# Antibody Fv variants against polyhydroxyalkanoic acid system protein

Target, polyhydroxyalkanoic acid system protein: MSVIDVHRAHSLDKAHAREAAETLAQDLSRQFDVNYQWEGDVLRFKRSGVRGQLTIDHNDLHIHLELGMLLRPFKSRIEQEIHSQLDQIIQA

Starting Fv, numbered sequentially along the heavy (H:) and light (L:) chains: VH: QVQLVQSGAEVKKPGASVKVSCKAFGYNLTLYLIHWVRQAPGQGLEWVGWIFWDTGITNYAQKFQGRVTMTRDTSISTAYMELSRLRSDDTAVYYCARSRLLRSAIDIWGQGTMVTVSS VL: DIQMTQSPSSVSASVGDRVTIACRASESVGGNLNWYQQRPGKAPQLLIYEKNNLYSGVPSRFSGSGSGTDFTLTINSLQPEDFATYYCQQFGQLPVTFGGGTKLEIK

Here is the predicted structure of the unmutated complex.
């Protein structure tokens, strides 16, 4: 099982951090066709072969994705896309 | 409008090779798998393999390992499947088709390319 | 490899009938089962993805159900355009595999 574990520092208040997380989830859903839903302040990703979450802390966005065997060859590209999307959303 | 358009029918002798092209229109293919699926006359669908458009990584069904090569040319939005050492039982319609990287479903199919292998 | 078994291999039915087609996987595919319709001389077309989701533009008389190893495609109130061959397909594991097909013929 391959793991993507990304941390991104932020200075957003809770409402804006939640909006940023939602934007990231929407972008990943379009790019990679993953489903997501909020469970309290945690955003869960659910897709065959992908399990994970986005957690919002005071000053950190933490994305943790577990990739099944079929997706191992794509780990680097998925991680690269997550970083790229975070750059656009947080730095905007 | 998303479309996959394949090269025309081919007639080959046993032992030859064939290269089928599959050109994409209407969008960027970076995060898609291009599958190749064949169908012998009167038979069902048989998966040959896929190529990941973005990186060129491939996966082939064991039956074709060593005889098939899948490539793509990003500058002209075209995928290729080459099958070597053809046999009469390679006679089939060959389809290219796409799926999103993380989805199991193949949503857009090319029109098919008939490859006939006869002595 | 996951073997996909479809039954029946063919079925005769009339316009307006309800038809059910079964697909069984040799081991669990989770929800990674898709259904395709193929009309004679045409490429396959996606009908239902991930067991029970209708693909865009597919009429609501089509539905899918099942889980794990046992899946069903149901067509309510058959129309003339529904006479075709139907395939199930899994991509829960490599290699991708298809069922043998079910030919739906007019009675």
């Amino acid at each position: 099982m391959s793991v993507i574990d990304v941390h991104r520092a932020h200075s957003l208040d809770k409402a804006h951090a939640r909006e940023a997380a939602e934007t990231l989830a929407q972008d990943l859903s379009r790019q990679f066709d993953v489903n997501y839903q909020w469970e309290g302040d945690v955003l869960r990703f659910k897709r065959s072969g992908v399990r994970g979450q986005l957690t919002i802390d005071h000053n950190d966005l933490h994305i943790h994705l577990e990739l099944g065997m079929l997706l191992r060859p794509f780990k680097s590209r998925i991680e690269q896309e997550i970083h790229s999307q975070l750059d656009q959303i947080i730095q905007a | 409008q998303v479309q996959l358009v394949q090269s025309g029918a081919e007639v080959k002798k046993p032992g030859a090779s064939v290269k089928v092209s599959c050109k994409a229109f209407g969008y960027n293919l970076t995060l898609y798998l291009i599958h190749w699926v064949r169908q012998a006359p009167g038979q069902g669908l048989e998966w040959v393999g896929w190529i990941f458009w973005d990186t060129g990584i491939t996966n082939y069904a064991q039956k074709f390992q060593g005889r098939v090569t899948m490539t793509r040319d990003t500058s002209i939005s075209t995928a290729y499947m080459e099958l070597s050492r053809l046999r009469s039982d390679d006679t089939a319609v060959y389809y290219c088709a796409r799926s999103r990287l993380l989805r199991s479903a193949i949503d857009i199919w090319g029109q098919g390319t008939m490859v006939t292998v006869s002595s | 490899d996951i073997q996909m078994t479809q039954s029946p291999s063919s079925v005769s039915a009339s316009v307006g009938d309800r038809v059910t087609i079964a697909c069984r996987a040799s081991e669990s595919v989770g929800g990674n089962l898709n259904w395709y319709q193929q009309r004679p001389g045409k490429a396959p077309q996606l009908l239902i993805y991930e067991k029970n989701n209708l693909y865009s533009g597919v009429p609501s008389r089509f539905s899918g159900s099942g889980s794990g190893t046992d899946f069903t495609l149901t067509i309510n109130s058959l129309q003339p355009e529904d006479f075709a061959t139907y395939y199930c397909q899994q991509f829960g594991q490599l290699p991708v595999t298809f069922g043998g097909g079910t030919k739906l013929e007019i009675k």

All structures and binding outcomes here are computed predictions rather than measurements.

## L:p.Glu50Asp + L:p.Phe91His

L:Glu50, which forms a salt bridge with target Arg47, is shortened, and L:Phe91, which rests on target Leu70, becomes more polar. With both mutations in place, the Fv is predicted to bind more loosely, so the starting design remains the incumbent. No reliable pose emerges. Shorter reach or poorer hydrophobic contact could be responsible.

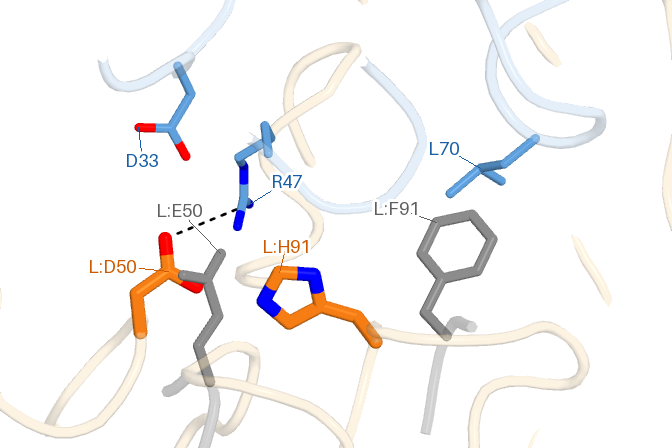
L:p.Glu50Asp + L:p.Phe91His, with old side chains in gray, new ones in orange and target Asp33, Arg47 and Leu70 in blue. Dashes in these pictures mark polar contacts in a single prediction; some don't hold up in repeat predictions, and the text doesn't count them.

## H:p.Leu31Gly

This mutation removes a CDR-H1 side chain that lies against target Gln31 and Phe32. Prediction places the variant below the incumbent. Its pose is uncertain, but glycine probably gives up packing and loosens the loop.

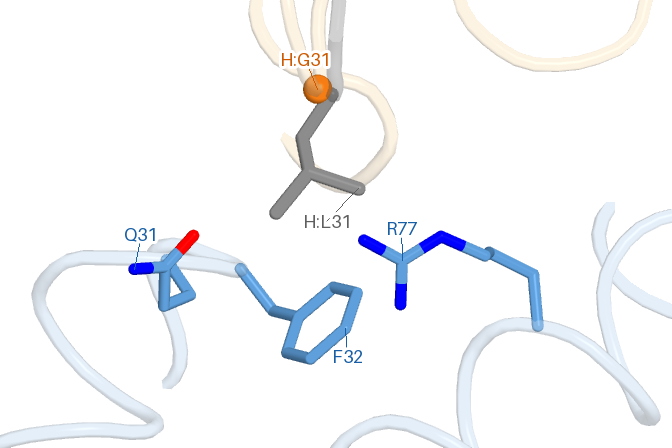
H:p.Leu31Gly laid onto the earlier design's pose, with target Gln31, Phe32 and Arg77.

## H:p.Phe52Arg + L:p.Leu94Ile

H:Phe52 in CDR-H2 contacts target Phe74 and Arg77, while L:Leu94 in CDR-L3 meets target Leu70. The predicted effect of replacing both is unfavorable, and the complex cannot be modelled with confidence. A positive charge beside target Arg77 is a plausible liability, although the branching change at L:94 may also contribute.

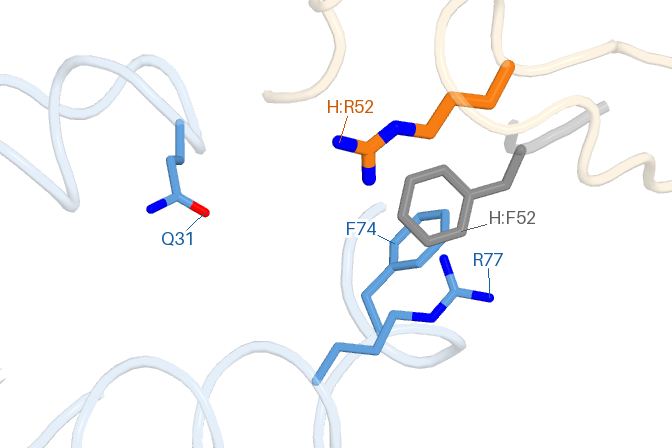
H:p.Phe52Arg with target Gln31, Phe74 and Arg77.

## H:p.Thr30Ser

H:Thr30 in CDR-H1 has no stable target contact, and serine keeps its hydroxyl while dropping a methyl group. Predicted binding far surpasses that of the incumbent, and the mutation is carried forward.

H:Ser30 only grazes target Arg77. H:Leu31 gains target Glu81, H:Leu101 trades target Phe32 for Ile78, and H:Arg103 stops packing against target Arg47. The smaller residue may let the loops settle against the helical surface around target Arg77.

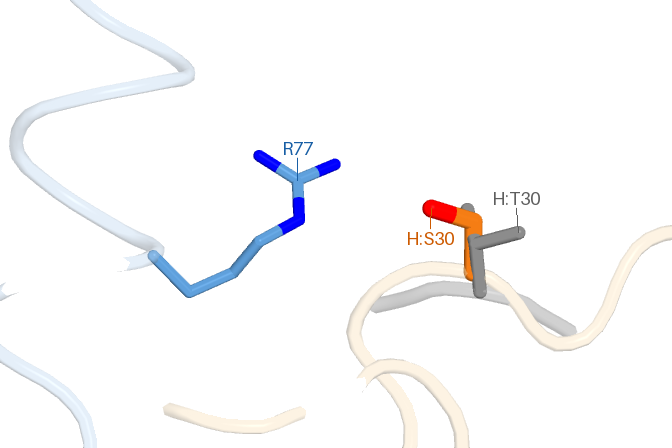
H:p.Thr30Ser with target Arg77.

## H:p.Phe52Trp

This mutation enlarges the ring that sits against target Phe74 and Arg77. The complex is predicted to bind far less tightly than the incumbent and has no dependable pose. Since tryptophan is also aromatic, the likely problem is size or shape.

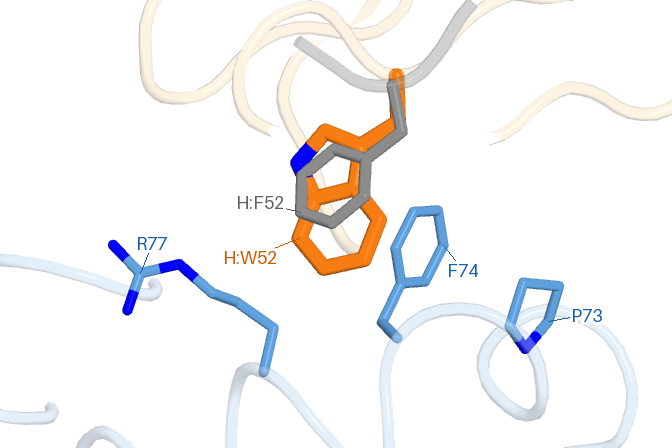
H:p.Phe52Trp with target Pro73, Phe74 and Arg77.

## H:p.Ser30Gly + H:p.Arg103Gly

H:Ser30 brushes target Arg77, and H:Arg103 in CDR-H3 forms a salt bridge with target Asp33 while lying near the like-charged target Arg47. Once both become glycine, the Fv is expected to bind more loosely.

H:Gly30 has no lasting contact, and H:Gly103 only skims target Phe32 and Arg47. H:Arg100 and H:Leu101 gain packing, but H:Ile57 loses target Pro73. Added flexibility in either loop could explain the decline.

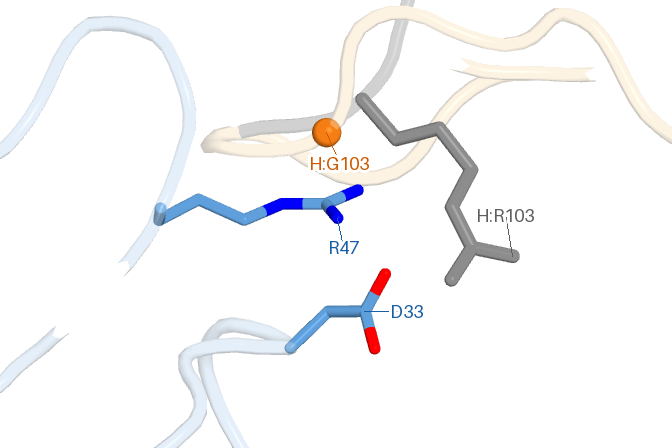
H:p.Arg103Gly with target Asp33 and Arg47.

## H:p.Asp54Gln

H:Asp54 in CDR-H2 packs against target Arg77 and pairs with its charge, whereas glutamine is longer and neutral. The variant ranks far below the incumbent in predicted binding.

The pose shifts, and H:Gln54 meets target Gln31 instead. H:Thr55 picks up target Arg77, but H:Leu31 loses target Arg77 and Glu81, and H:Leu33 loses target Phe74. This suggests that the salt bridge holds the heavy chain in register.

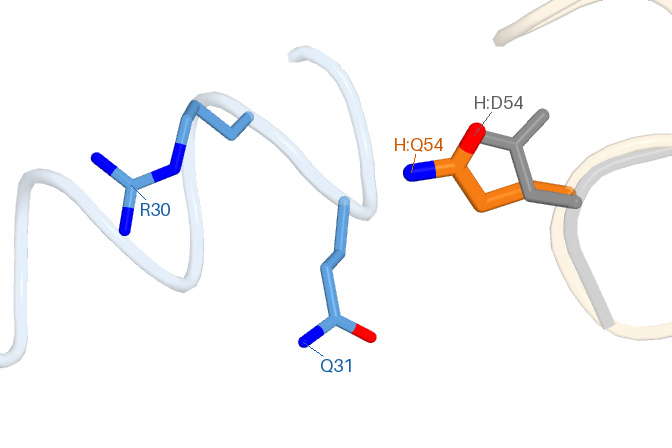
H:p.Asp54Gln with target Arg30 and Gln31, the old binder laid onto the new pose.

## H:p.Leu31Met + L:p.Phe91Ser

H:Leu31 contacts target Gln31, Phe32, Arg77 and Glu81, while L:Phe91 now has only marginal contact with target Leu70. Together the mutations have essentially no predicted effect, and neither is kept.

H:Met31 retains all of those partners except target Gln31, and L:Ser91 still grazes target Leu70. A flexible hydrophobic side chain seems able to stand in for leucine, though opposing effects could be cancelling.

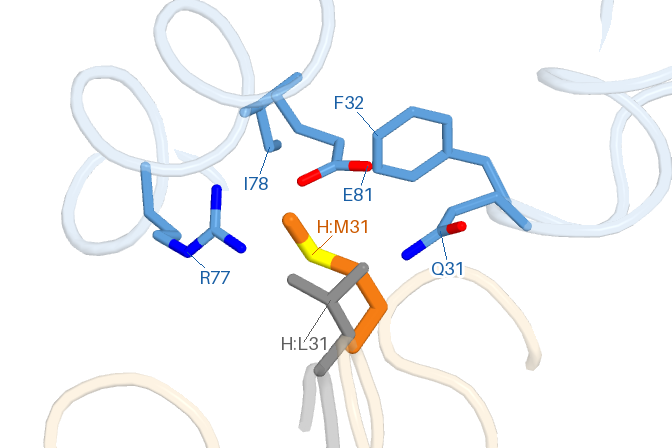
H:p.Leu31Met with target Gln31, Phe32, Arg77, Ile78 and Glu81.

## L:p.Gln93Phe + L:p.Leu94Ile

Both CDR-L3 residues meet target Leu70, L:Gln93 lightly and L:Leu94 more fully. Computed binding trails far behind that of the incumbent, with no trustworthy pose to explain why. Both variants containing L:Ile94 fare worse, but neither isolates it, and the new ring could also crowd the loop.

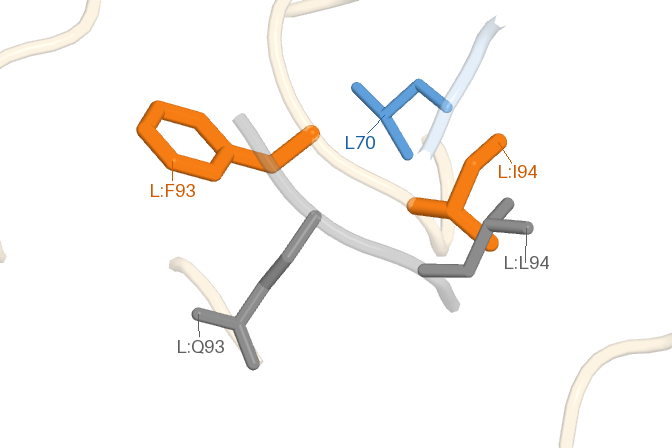
L:p.Gln93Phe + L:p.Leu94Ile with target Leu70.

## H:p.Arg100Tyr + L:p.Gly92Leu

H:Arg100 in CDR-H3 forms a salt bridge with target Asp33, and L:Gly92 in CDR-L3 just reaches target Leu70. The modelled complex binds far less tightly than the incumbent.

H:Tyr100 rests on target Gln31 without the salt bridge, and L:Leu92 gains no real packing. The lost charge, the added bulk in place of glycine, or both may be responsible.

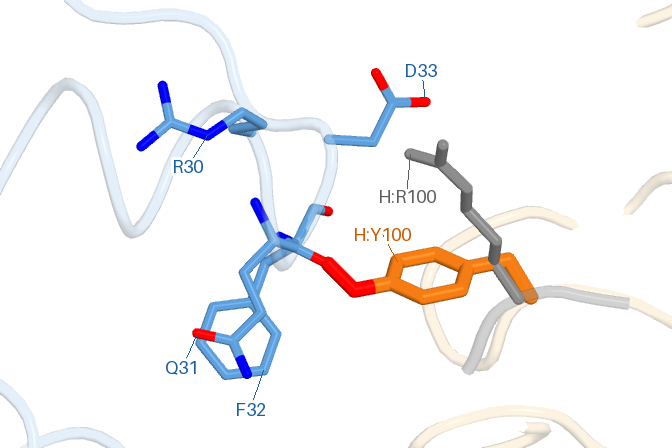
H:p.Arg100Tyr with target Arg30, Gln31, Phe32 and Asp33.

## H:p.Arg103Pro

H:Arg103 pairs with target Asp33 but also lies near the positive target Arg47. Once proline takes its place, the Fv is predicted to bind more tightly, and this variant becomes the incumbent.

H:Pro103 packs against target Asp33. H:Arg100 gains a hydrogen bond to the target Gln31 backbone, H:Ile57 reaches target Phe74, and H:Leu102 gains target Gly49 while losing its backbone hydrogen bond to target Arg47. H:Leu31 leaves target Gln31 and Phe32. Proline may stiffen CDR-H3 in a useful shape and relieve repulsion.

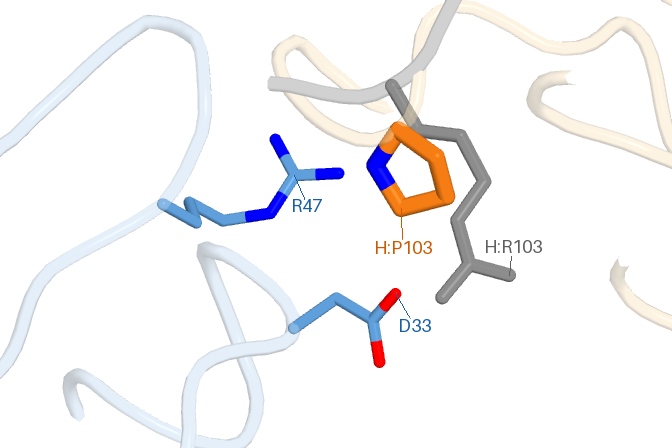
H:p.Arg103Pro with target Asp33 and Arg47.

## L:p.Leu94Val

This mutation shortens a side chain resting on target Leu70. Prediction places it about level with the incumbent, which stays. L:Val94 only brushes that leucine, suggesting that close packing here contributes little.

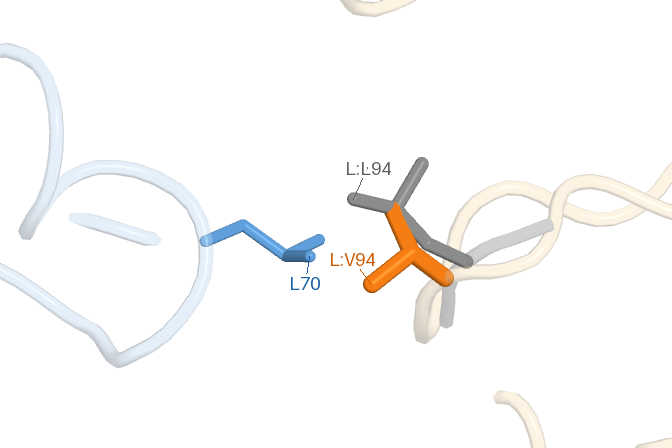
L:p.Leu94Val with target Leu70.

## H:p.Pro103Asn

The proline against target Asp33 becomes a more flexible, polar residue. The predicted effect is unfavorable.

H:Asn103 makes only faint contact with target Asp33 and Arg47, and H:Leu102 loses target Gly49, although H:Leu31 and L:Asn32 regain contacts. Asparagine is also neutral, so proline's advantage probably involves shape or rigidity beyond charge removal.

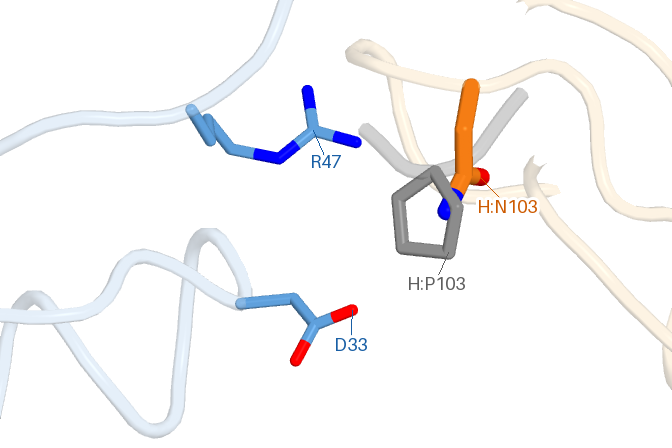
H:p.Pro103Asn with target Asp33 and Arg47.

## H:p.Arg100Lys + H:p.Ile106Asn

In CDR-H3, H:Arg100 hydrogen-bonds to the backbone of target Arg30 and Gln31, while H:Ile106 has no persistent target contact. Predicted binding surpasses that of the incumbent, and both mutations are carried forward.

H:Lys100 keeps the bond to target Arg30, and H:Asn106 still lacks a steady partner. Framework residue L:Tyr49 gains a hydrogen bond to target Asp33, while H:Leu102 loses target Phe32 and Val50. The loop may be reseating, but neither mutation can be credited alone.

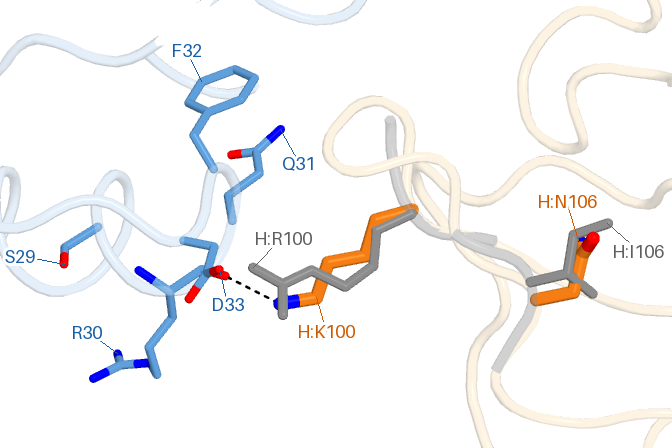
H:p.Arg100Lys + H:p.Ile106Asn with target Ser29, Arg30, Gln31, Phe32 and Asp33.

## H:p.Pro103Arg

This mutation restores arginine where proline lies against target Asp33. The complex is expected to bind less tightly than the incumbent.

The salt bridge to target Asp33 returns, as does the backbone hydrogen bond between H:Leu102 and target Arg47. However, H:Leu102 loses target Gly49 and L:Tyr49 loses its hydrogen bond. The loop shape set by proline appears to be worth more than the charge pair.

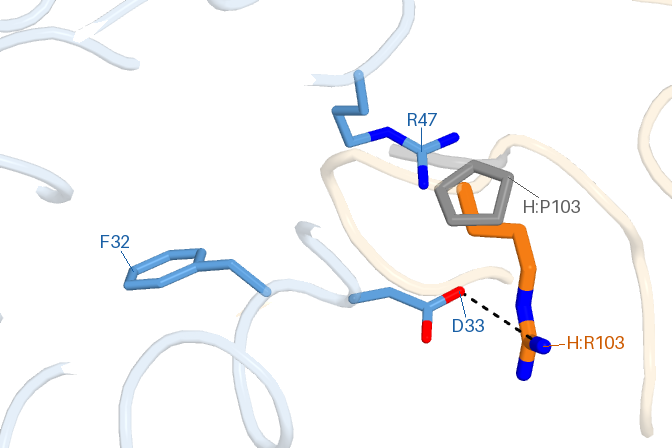
H:p.Pro103Arg with target Phe32, Asp33 and Arg47.

## H:p.Leu102Phe + L:p.Gly92Tyr

H:Leu102 sits against target Arg47, Gly49 and Leu71, and L:Gly92 skims target Leu70. With aromatic rings at both positions, the Fv is predicted to bind far more loosely, and the incumbent stays.

H:Phe102 adds target Phe32 and Val50, but L:Tyr92 still hardly reaches target Leu70, and L:Tyr49 loses target Asp33. The extra packing does not translate into a better outcome. Both variants that enlarge L:Gly92 fare much worse, which suggests a need for glycine there, though neither isolates it.

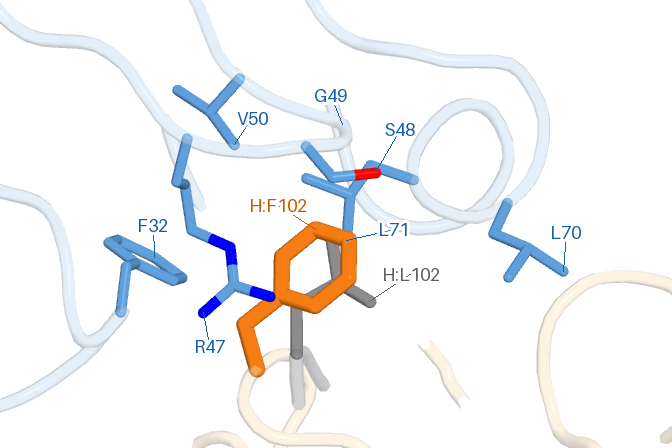
H:p.Leu102Phe with target Phe32, Arg47, Ser48, Gly49, Val50, Leu70 and Leu71.

## H:p.Thr30Ser + H:p.Arg100Lys + H:p.Arg103Pro + H:p.Ile106Asn

The best design overall carries these four mutations and an unchanged light chain. It is predicted to bind far better than the start, with a confidently modelled interface.

Final Fv: VH: QVQLVQSGAEVKKPGASVKVSCKAFGYNLSLYLIHWVRQAPGQGLEWVGWIFWDTGITNYAQKFQGRVTMTRDTSISTAYMELSRLRSDDTAVYYCARSKLLPSANDIWGQGTMVTVSS VL: DIQMTQSPSSVSASVGDRVTIACRASESVGGNLNWYQQRPGKAPQLLIYEKNNLYSGVPSRFSGSGSGTDFTLTINSLQPEDFATYYCQQFGQLPVTFGGGTKLEIK

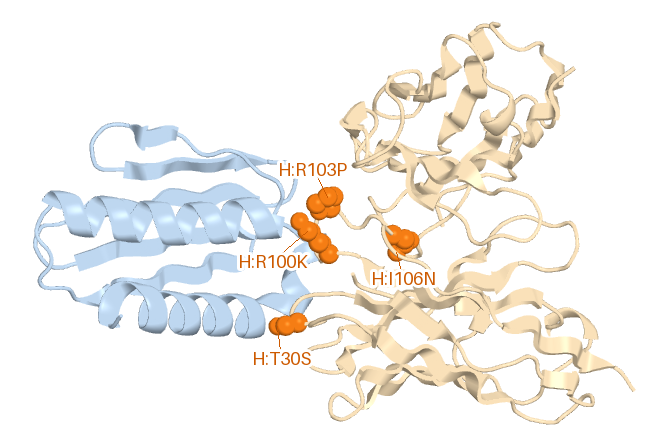
The whole final complex, with the target in pale blue, the binder in pale orange and side chains that differ from the start as orange spheres.

## What the predictions favor

Around target Phe74, the predictions favor a hydrophobic cluster of H:Leu33, H:Trp50, H:Phe52 and H:Leu101, although only H:52 is varied here. Target Arg77 is best served by an acidic H:Asp54 and a small H:Ser30, which hydrogen-bonds to it in the final model, alongside leucine or perhaps methionine at H:31.

Across target Arg30, Asp33 and Arg47, they favor a CDR-H3 with a positive hydrogen-bond donor at H:100 (lysine, tested together with H:Asn106), leucine at H:102 and a rigid proline at H:103. L:Tyr49 supplies a hydrogen bond to target Asp33, and L:Glu50 a salt bridge to target Arg47. Light-chain packing against target Leu70 appears less critical.

The clearest changes to avoid are tryptophan at H:52, glutamine in place of the acid at H:54, glycine at H:31 and replacement of H:Pro103. Bulk at L:92 and isoleucine at L:94 are also suspect, but only on the evidence of paired mutations.